The target is a 4-fold beta flower domain-containing protein from a Chitinophagaceae bacterium.

Target sequence: MYPIINQQQKVIAYFYHHMIIDNSLQQVMGIVLGDIVYGYHNKPVGKLLHGNFRNADGKLLGMIADEHLHLQPSTDEMKHYIVQGWQIVMQVKDHTAMWVKEVSQWHQESITEVLMNHFPIGLALAVD

Starting nanobody, numbered sequentially along the chain: EVQLVESGGGLVQAGGSLRLSCVASGIIDDINIMAWYRQPPGNERDWVATIAYDLTSYADSVKGRFTVSRDNAKNTLYLQMNSLEPEDTATYYCWDAWNNIWGQGTLVTVSS

Folding the sequences together gives this model.
């Protein structure tokens, strides 16, 4: 897994095979299809461009760190992530291409905060 | 840049079997979510089966008749289709979810 860091270089999430995993390593919060970022809503959140998460205005939401943390989940953890990522994949209905400019400005909310705003009321966590 | 090419479609009698293949031009990671979809003539594309790692799932309409599998050494995804029915007539597509790439499809026609 690779850390995702904010403007203060604090680890806020992890990136694992196109999945955005929360800081507790328990839950997939979003996915990347091609370069488009999705949460549990069926609309895109932004893009992953050159290791940087950006909103529709191109403002930074987070950066994938090039740090040493290449920890692998256990097989059971990996399967758990795959099932959650799969649930998000199956909910995506808006595959519209989007263009996102790359600006240096940071957004007020991080990628995890933005994904939480789109998090559906807890049904996907309780049902197979 | 991964490319996907489906093959193995054709005309088959009801009750028959076919095996579809999807060959990727690049290495497929075990964790990639790969799927089969089908598009009946004049209709929307419908989900058929998904495989990721050793996990599989099937649409209710094909459970017990279709089996998805992969050979990572050959970068190939398979769909074994048994007990085919005329309602299975469609163009079958392979999808790589993480790269968001579709194959061009292979036509399956099931005659009564």

Every structure and every effect on binding described here is predicted by computation, not measured.

## Round 1: Ile33 and Tyr53

The binder takes valine in place of Ile33, which rests on the target's Trp86, and aspartate in place of Tyr53, which lies against the target's Met78 and Lys79. Predicted binding is much weaker, so the starting sequence remains the working design. Valine still reaches Trp86, but aspartate only grazes Met78 and Ile82. Losing the ring's broad contact is a likely cost, though either mutation could contribute.

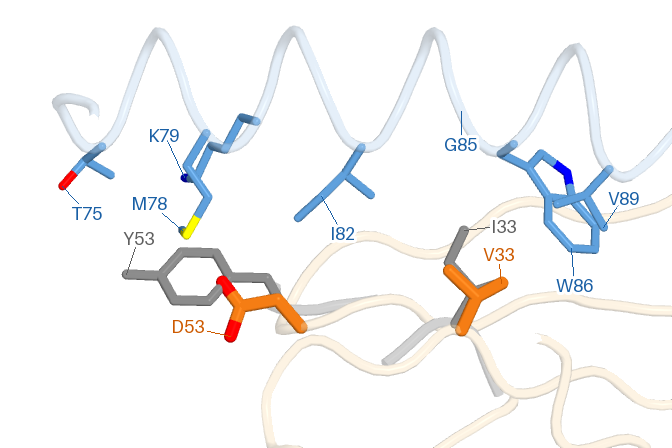
Valine at 33 and aspartate at 53 near target Met78, Lys79 and Trp86, with old side chains gray, new ones orange and target residues blue. These views use one predicted model apiece and draw its polar contacts as dashes; the text follows the consensus of the predictions, so the two can differ.

## Round 2: Ala52 and Tyr53

Glycine goes in place of Ala52, which brushes the target's Ile82, and lysine in place of Tyr53, the partner of target Met78 and Lys79. The pair comes out far behind in the prediction. Lysine meets Ile82 instead, and the binder's Trp98 loses its hydrogen bond to the backbone of target His17. The missing ring and a more flexible loop may both unsettle the fit.

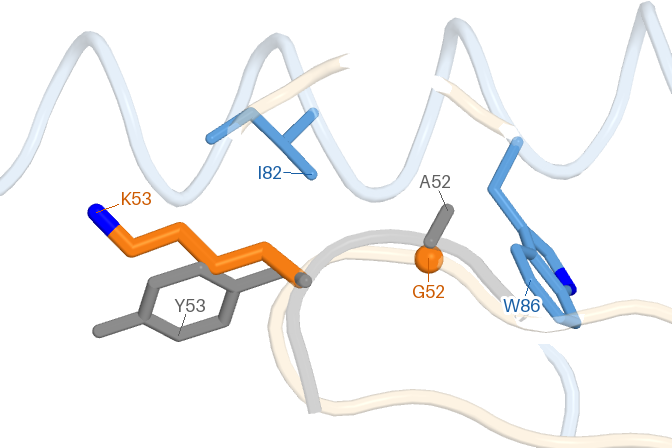
Glycine at 52 and lysine at 53 near target Ile82 and Trp86, with the old binder laid onto the new pose.

## Round 3: Ile31 and Asn100

This round puts tyrosine in place of the binder's Ile31, which touches target His17, Met78 and Ile82, and histidine in place of Asn100, which touches target Leu33. The variant is expected to be a much weaker binder. Tyrosine keeps the same partners and histidine hydrogen-bonds to target His95, but the binder's Tyr53 and Trp98 each lose a contact. Crowding at 31 is one possible, untested explanation.

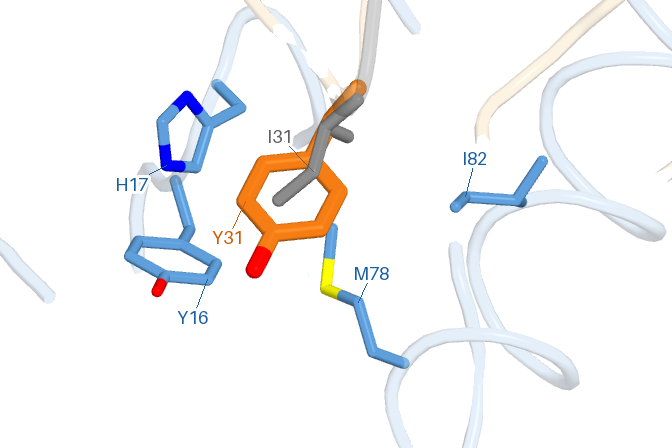
Tyrosine at 31 among target Tyr16, His17, Met78 and Ile82.

## Round 4: Ile33 and Ser57

The binder receives phenylalanine in place of Ile33, beside target Trp86, and aspartate in place of Ser57, which has no steady contact. Predicted binding is about the same, and neither is kept. The ring spreads over target Ile82, Gly85, Trp86 and Val89, while aspartate hydrogen-bonds to Trp86. Burying a charge might offset the extra packing, but the two effects cannot be separated.

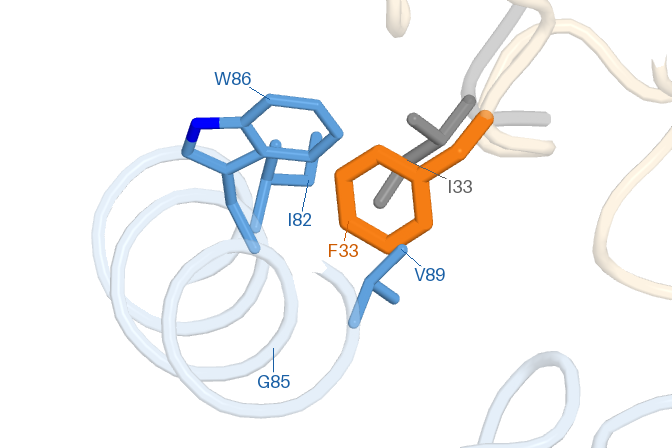
Phenylalanine at 33 beside target Ile82, Gly85, Trp86 and Val89.

## Round 5: Ala97

Proline stands in place of the binder's Ala97, which just reaches target Leu33. The mutant comes out behind in the prediction. Proline makes only glancing contacts, while the binder's Asp29 and Trp98 lose hydrogen bonds to target His17, and Trp98 loses another to His18. Proline restricts the backbone and probably shifts its neighbour in CDR3.

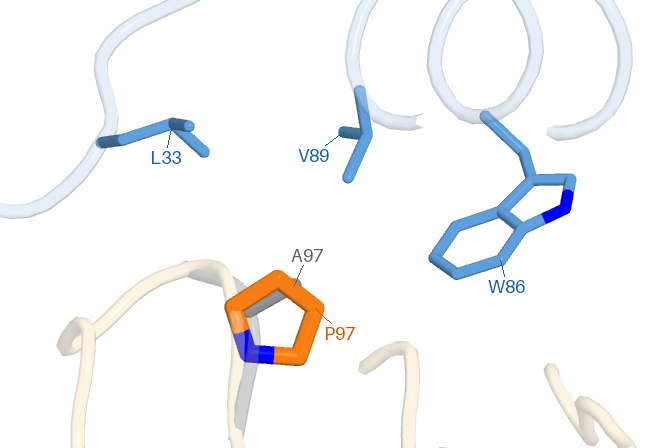
Proline at 97 near target Leu33, Trp86 and Val89.

## Round 6: Ile33 and Tyr53

The mutations are tyrosine in place of Ile33, next to target Trp86, and glycine in place of Tyr53, which covers target Met78 and Lys79. The result is level with the working design in the prediction and is set aside. The new tyrosine packs along the target helix and hydrogen-bonds to its backbone, while glycine gives up both of the old ring's contacts. A gain and a loss may be cancelling.

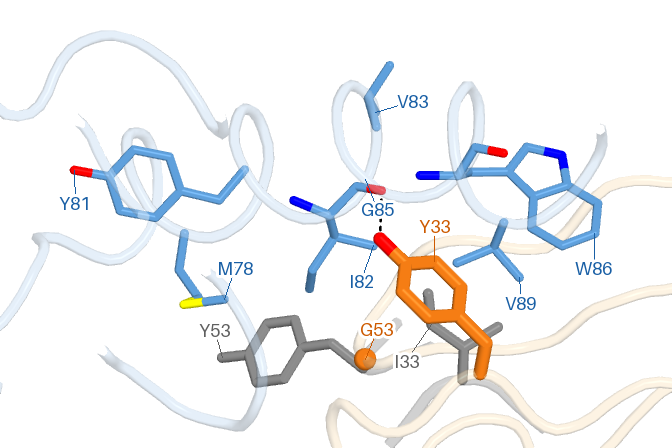
Tyrosine at 33 and glycine at 53 along the target helix, including Met78, Ile82 and Trp86.

## Round 7: Ala97 and Trp98

Leucine goes in place of Ala97, which skims target Leu33, and histidine in place of Trp98. That tryptophan contacts the target's His17, His18, Met19, Ile31, Leu33 and Val89, and pairs backbone to backbone with Gly34. Predicted binding is far weaker. No reliable bound arrangement emerges, so new contacts cannot be read. Histidine is plausibly too small and polar to fill the site, although leucine may also interfere.

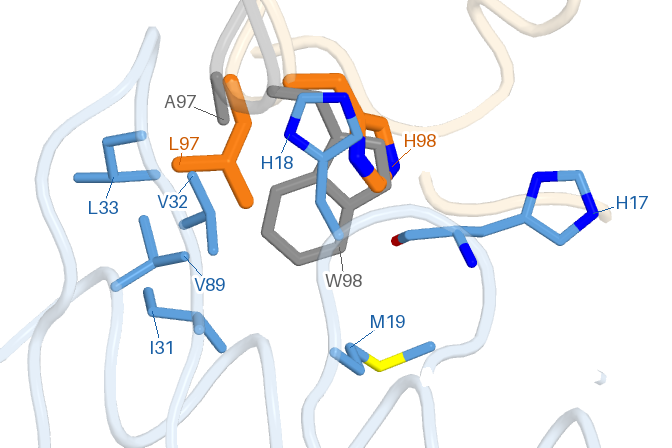
Leucine at 97 and histidine at 98, laid onto the earlier design's pose near target His17, His18, Met19 and Leu33.

## Round 8: Ile31 and Thr56

The binder takes valine in place of Ile31, which meets target His17, Met78 and Ile82, and phenylalanine in place of Thr56, which has no lasting contact. Predicted binding hardly changes, and the working design stands. Valine keeps all the same partners, suggesting that a compact branched side chain suffices. Phenylalanine finds no steady partner.

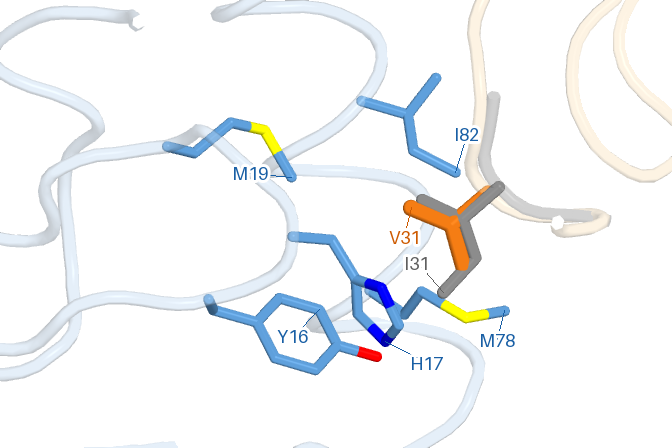
Valine at 31 near target His17, Met78 and Ile82.

## Round 9: Ile33

Tyrosine in place of the binder's Ile33, which leans on target Trp86, is now the only mutation. It comes out ahead in the prediction and joins the working design. The ring covers target Ile82, Gly85, Trp86 and Val89, with hydrogen bonds to the backbone of Ile82 and Trp86. Glycine's lack of a side chain probably leaves room for a ring against the helix. Round 6 differs only by glycine at 53, so removing Tyr53 evidently erased this predicted gain.

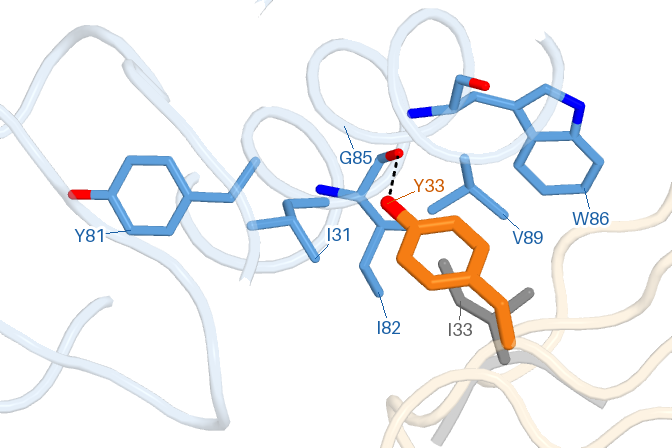
Tyrosine at 33 against target Ile82, Gly85, Trp86 and Val89.

## Round 10: Asn99

Glutamate goes in place of the binder's Asn99, which lightly touches target Gly34. Predicted binding is essentially unchanged, so asparagine stays. Glutamate makes the same faint contact, and its charge apparently finds no partner.

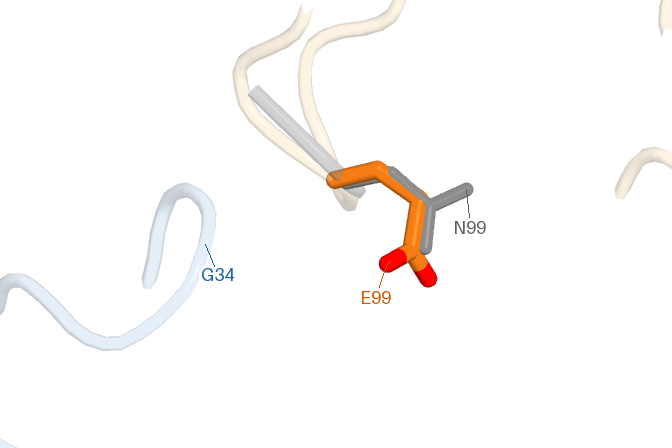
Glutamate at 99 near target Gly34.

## Round 11: Asn100

The binder receives leucine in place of Asn100, which rests on target Leu33. The two designs tie in the prediction, and the mutation is dropped. Leucine also reaches target Val92 and His95, but the binder's Trp95 loses its contact with Leu33, perhaps an even exchange.

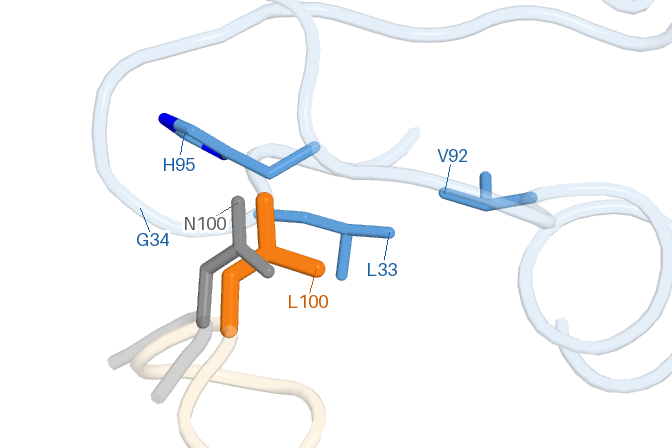
Leucine at 100 beside target Leu33, Val92 and His95.

## Round 12: Thr50

Here proline is in place of the binder's Thr50, which sits against target Trp86. The variant is expected to be a weaker binder. Proline keeps Trp86 and adds Met90, so the contacts do not explain the decline. It may strain the binder's own strand, since it cannot donate a backbone hydrogen bond.

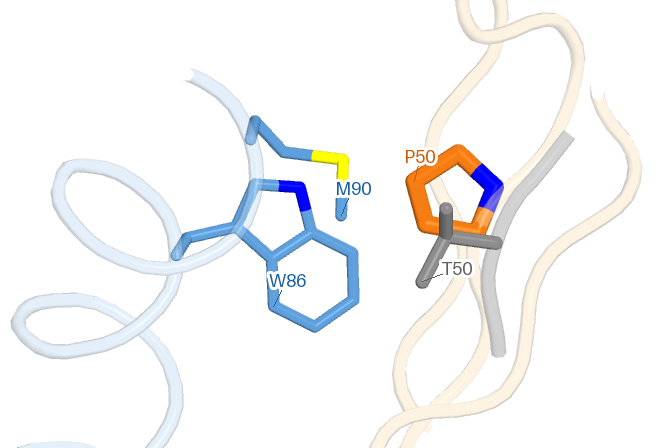
Proline at 50 beside target Trp86 and Met90.

## Round 13: Ser57

Arginine goes in place of the binder's Ser57, which in the working design now touches target Trp86. Predicted binding stays about level, and serine is retained. Arginine lies against the same residue without forming a salt bridge, so its length and charge seem to add little.

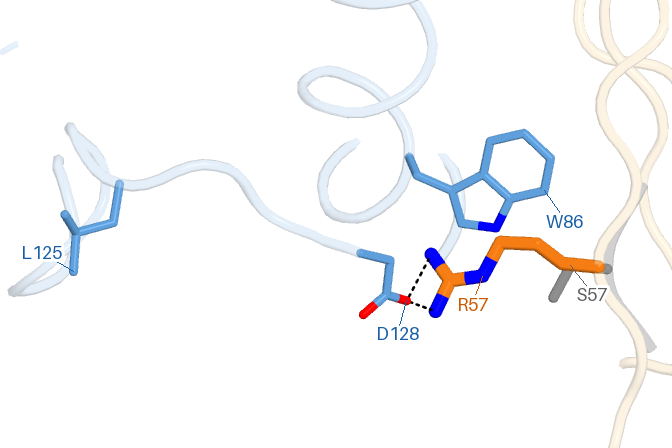
Arginine at 57 with target Trp86, Leu125 and Asp128.

## Round 14: Leu55 and Asn100

The binder takes tryptophan in place of Leu55, which contacts target Lys79 and Ile82, and tyrosine in place of Asn100, which contacts target Leu33. Predicted binding is stronger, and both enter the working design. Tryptophan leaves Lys79 and spans Ile82, Val83 and Trp86, while tyrosine bridges target Leu33 and His95. The larger rings probably bury more nonpolar surface, but neither is tested alone, so the credit belongs to the pair.

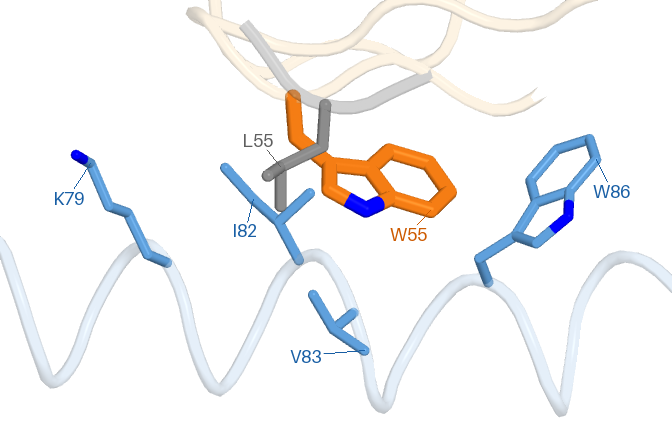
Tryptophan at 55 beside target Lys79, Ile82, Val83 and Trp86.

## Round 15: Tyr53

Phenylalanine stands in place of the binder's Tyr53, which lies on target Met78 and Lys79. The prediction shows no clear difference, so tyrosine stays. Phenylalanine preserves both contacts, unlike aspartate, lysine or glycine, suggesting that the ring matters here and the hydroxyl is dispensable.

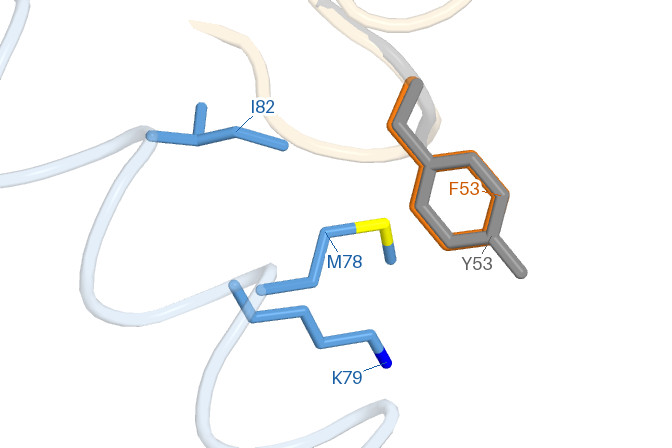
Phenylalanine at 53 near target Met78, Lys79 and Ile82.

## Round 16: Asp29

Threonine goes in place of the binder's Asp29, which touches and hydrogen-bonds to target His17. Predicted binding is much the same, and the mutation is not kept. Threonine only grazes His17, while the binder's Ile31 and Trp98 gain contact with target Met19. The hydrogen bond appears to be minor or compensated.

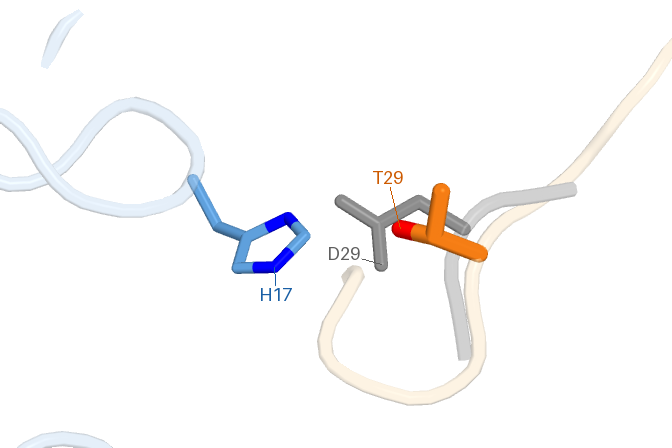
Threonine at 29 near target His17.

## What the predictions favor

The best design comes from round 14. It carries Tyr33, Trp55 and Tyr100, has a confidently modelled interface, and is expected to be a stronger binder than the starting nanobody.

Final sequence: EVQLVESGGGLVQAGGSLRLSCVASGIIDDINYMAWYRQPPGNERDWVATIAYDWTSYADSVKGRFTVSRDNAKNTLYLQMNSLEPEDTATYYCWDAWNYIWGQGTLVTVSS

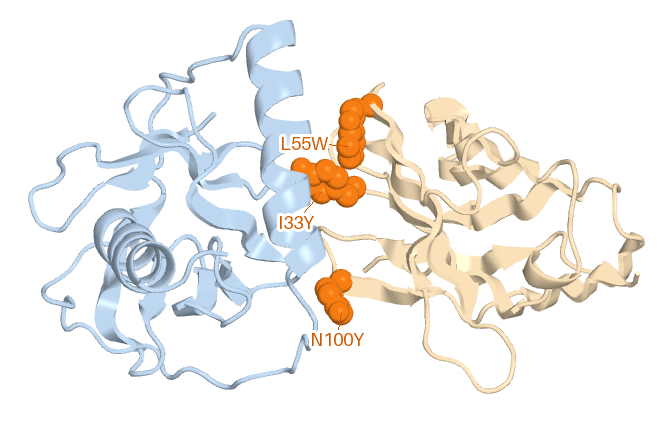
The final complex, with the target pale blue, the binder pale orange and the side chains that differ from the start as orange spheres.

The predictions favor aromatic coverage of the target's helical face from Met78 to Met90. Tyrosine at binder position 33 has the clearest support, combining packing with backbone hydrogen bonds. Position 53 calls for a ring, tyrosine or phenylalanine, over target Met78 and Lys79. Tryptophan at 55 is favored together with tyrosine at 100. The binder's Trp47, Thr50 and Trp95 also surround target Trp86, and its Asp54 forms a salt bridge with Lys79.

Beside the helix, the binder's Trp98 appears to anchor CDR3 among target His17, His18, Ile31 and Leu33. Binder position 31 suits a compact hydrophobic residue, either isoleucine or valine. The substitutions tried at 29, 56, 57 and 99 bring no predicted gain.

The predictions argue against proline at binder positions 50 and 97 and against removing the ring at 53. On the less certain evidence of paired mutations, they also discourage a bulky residue at 31 and a smaller one at 98.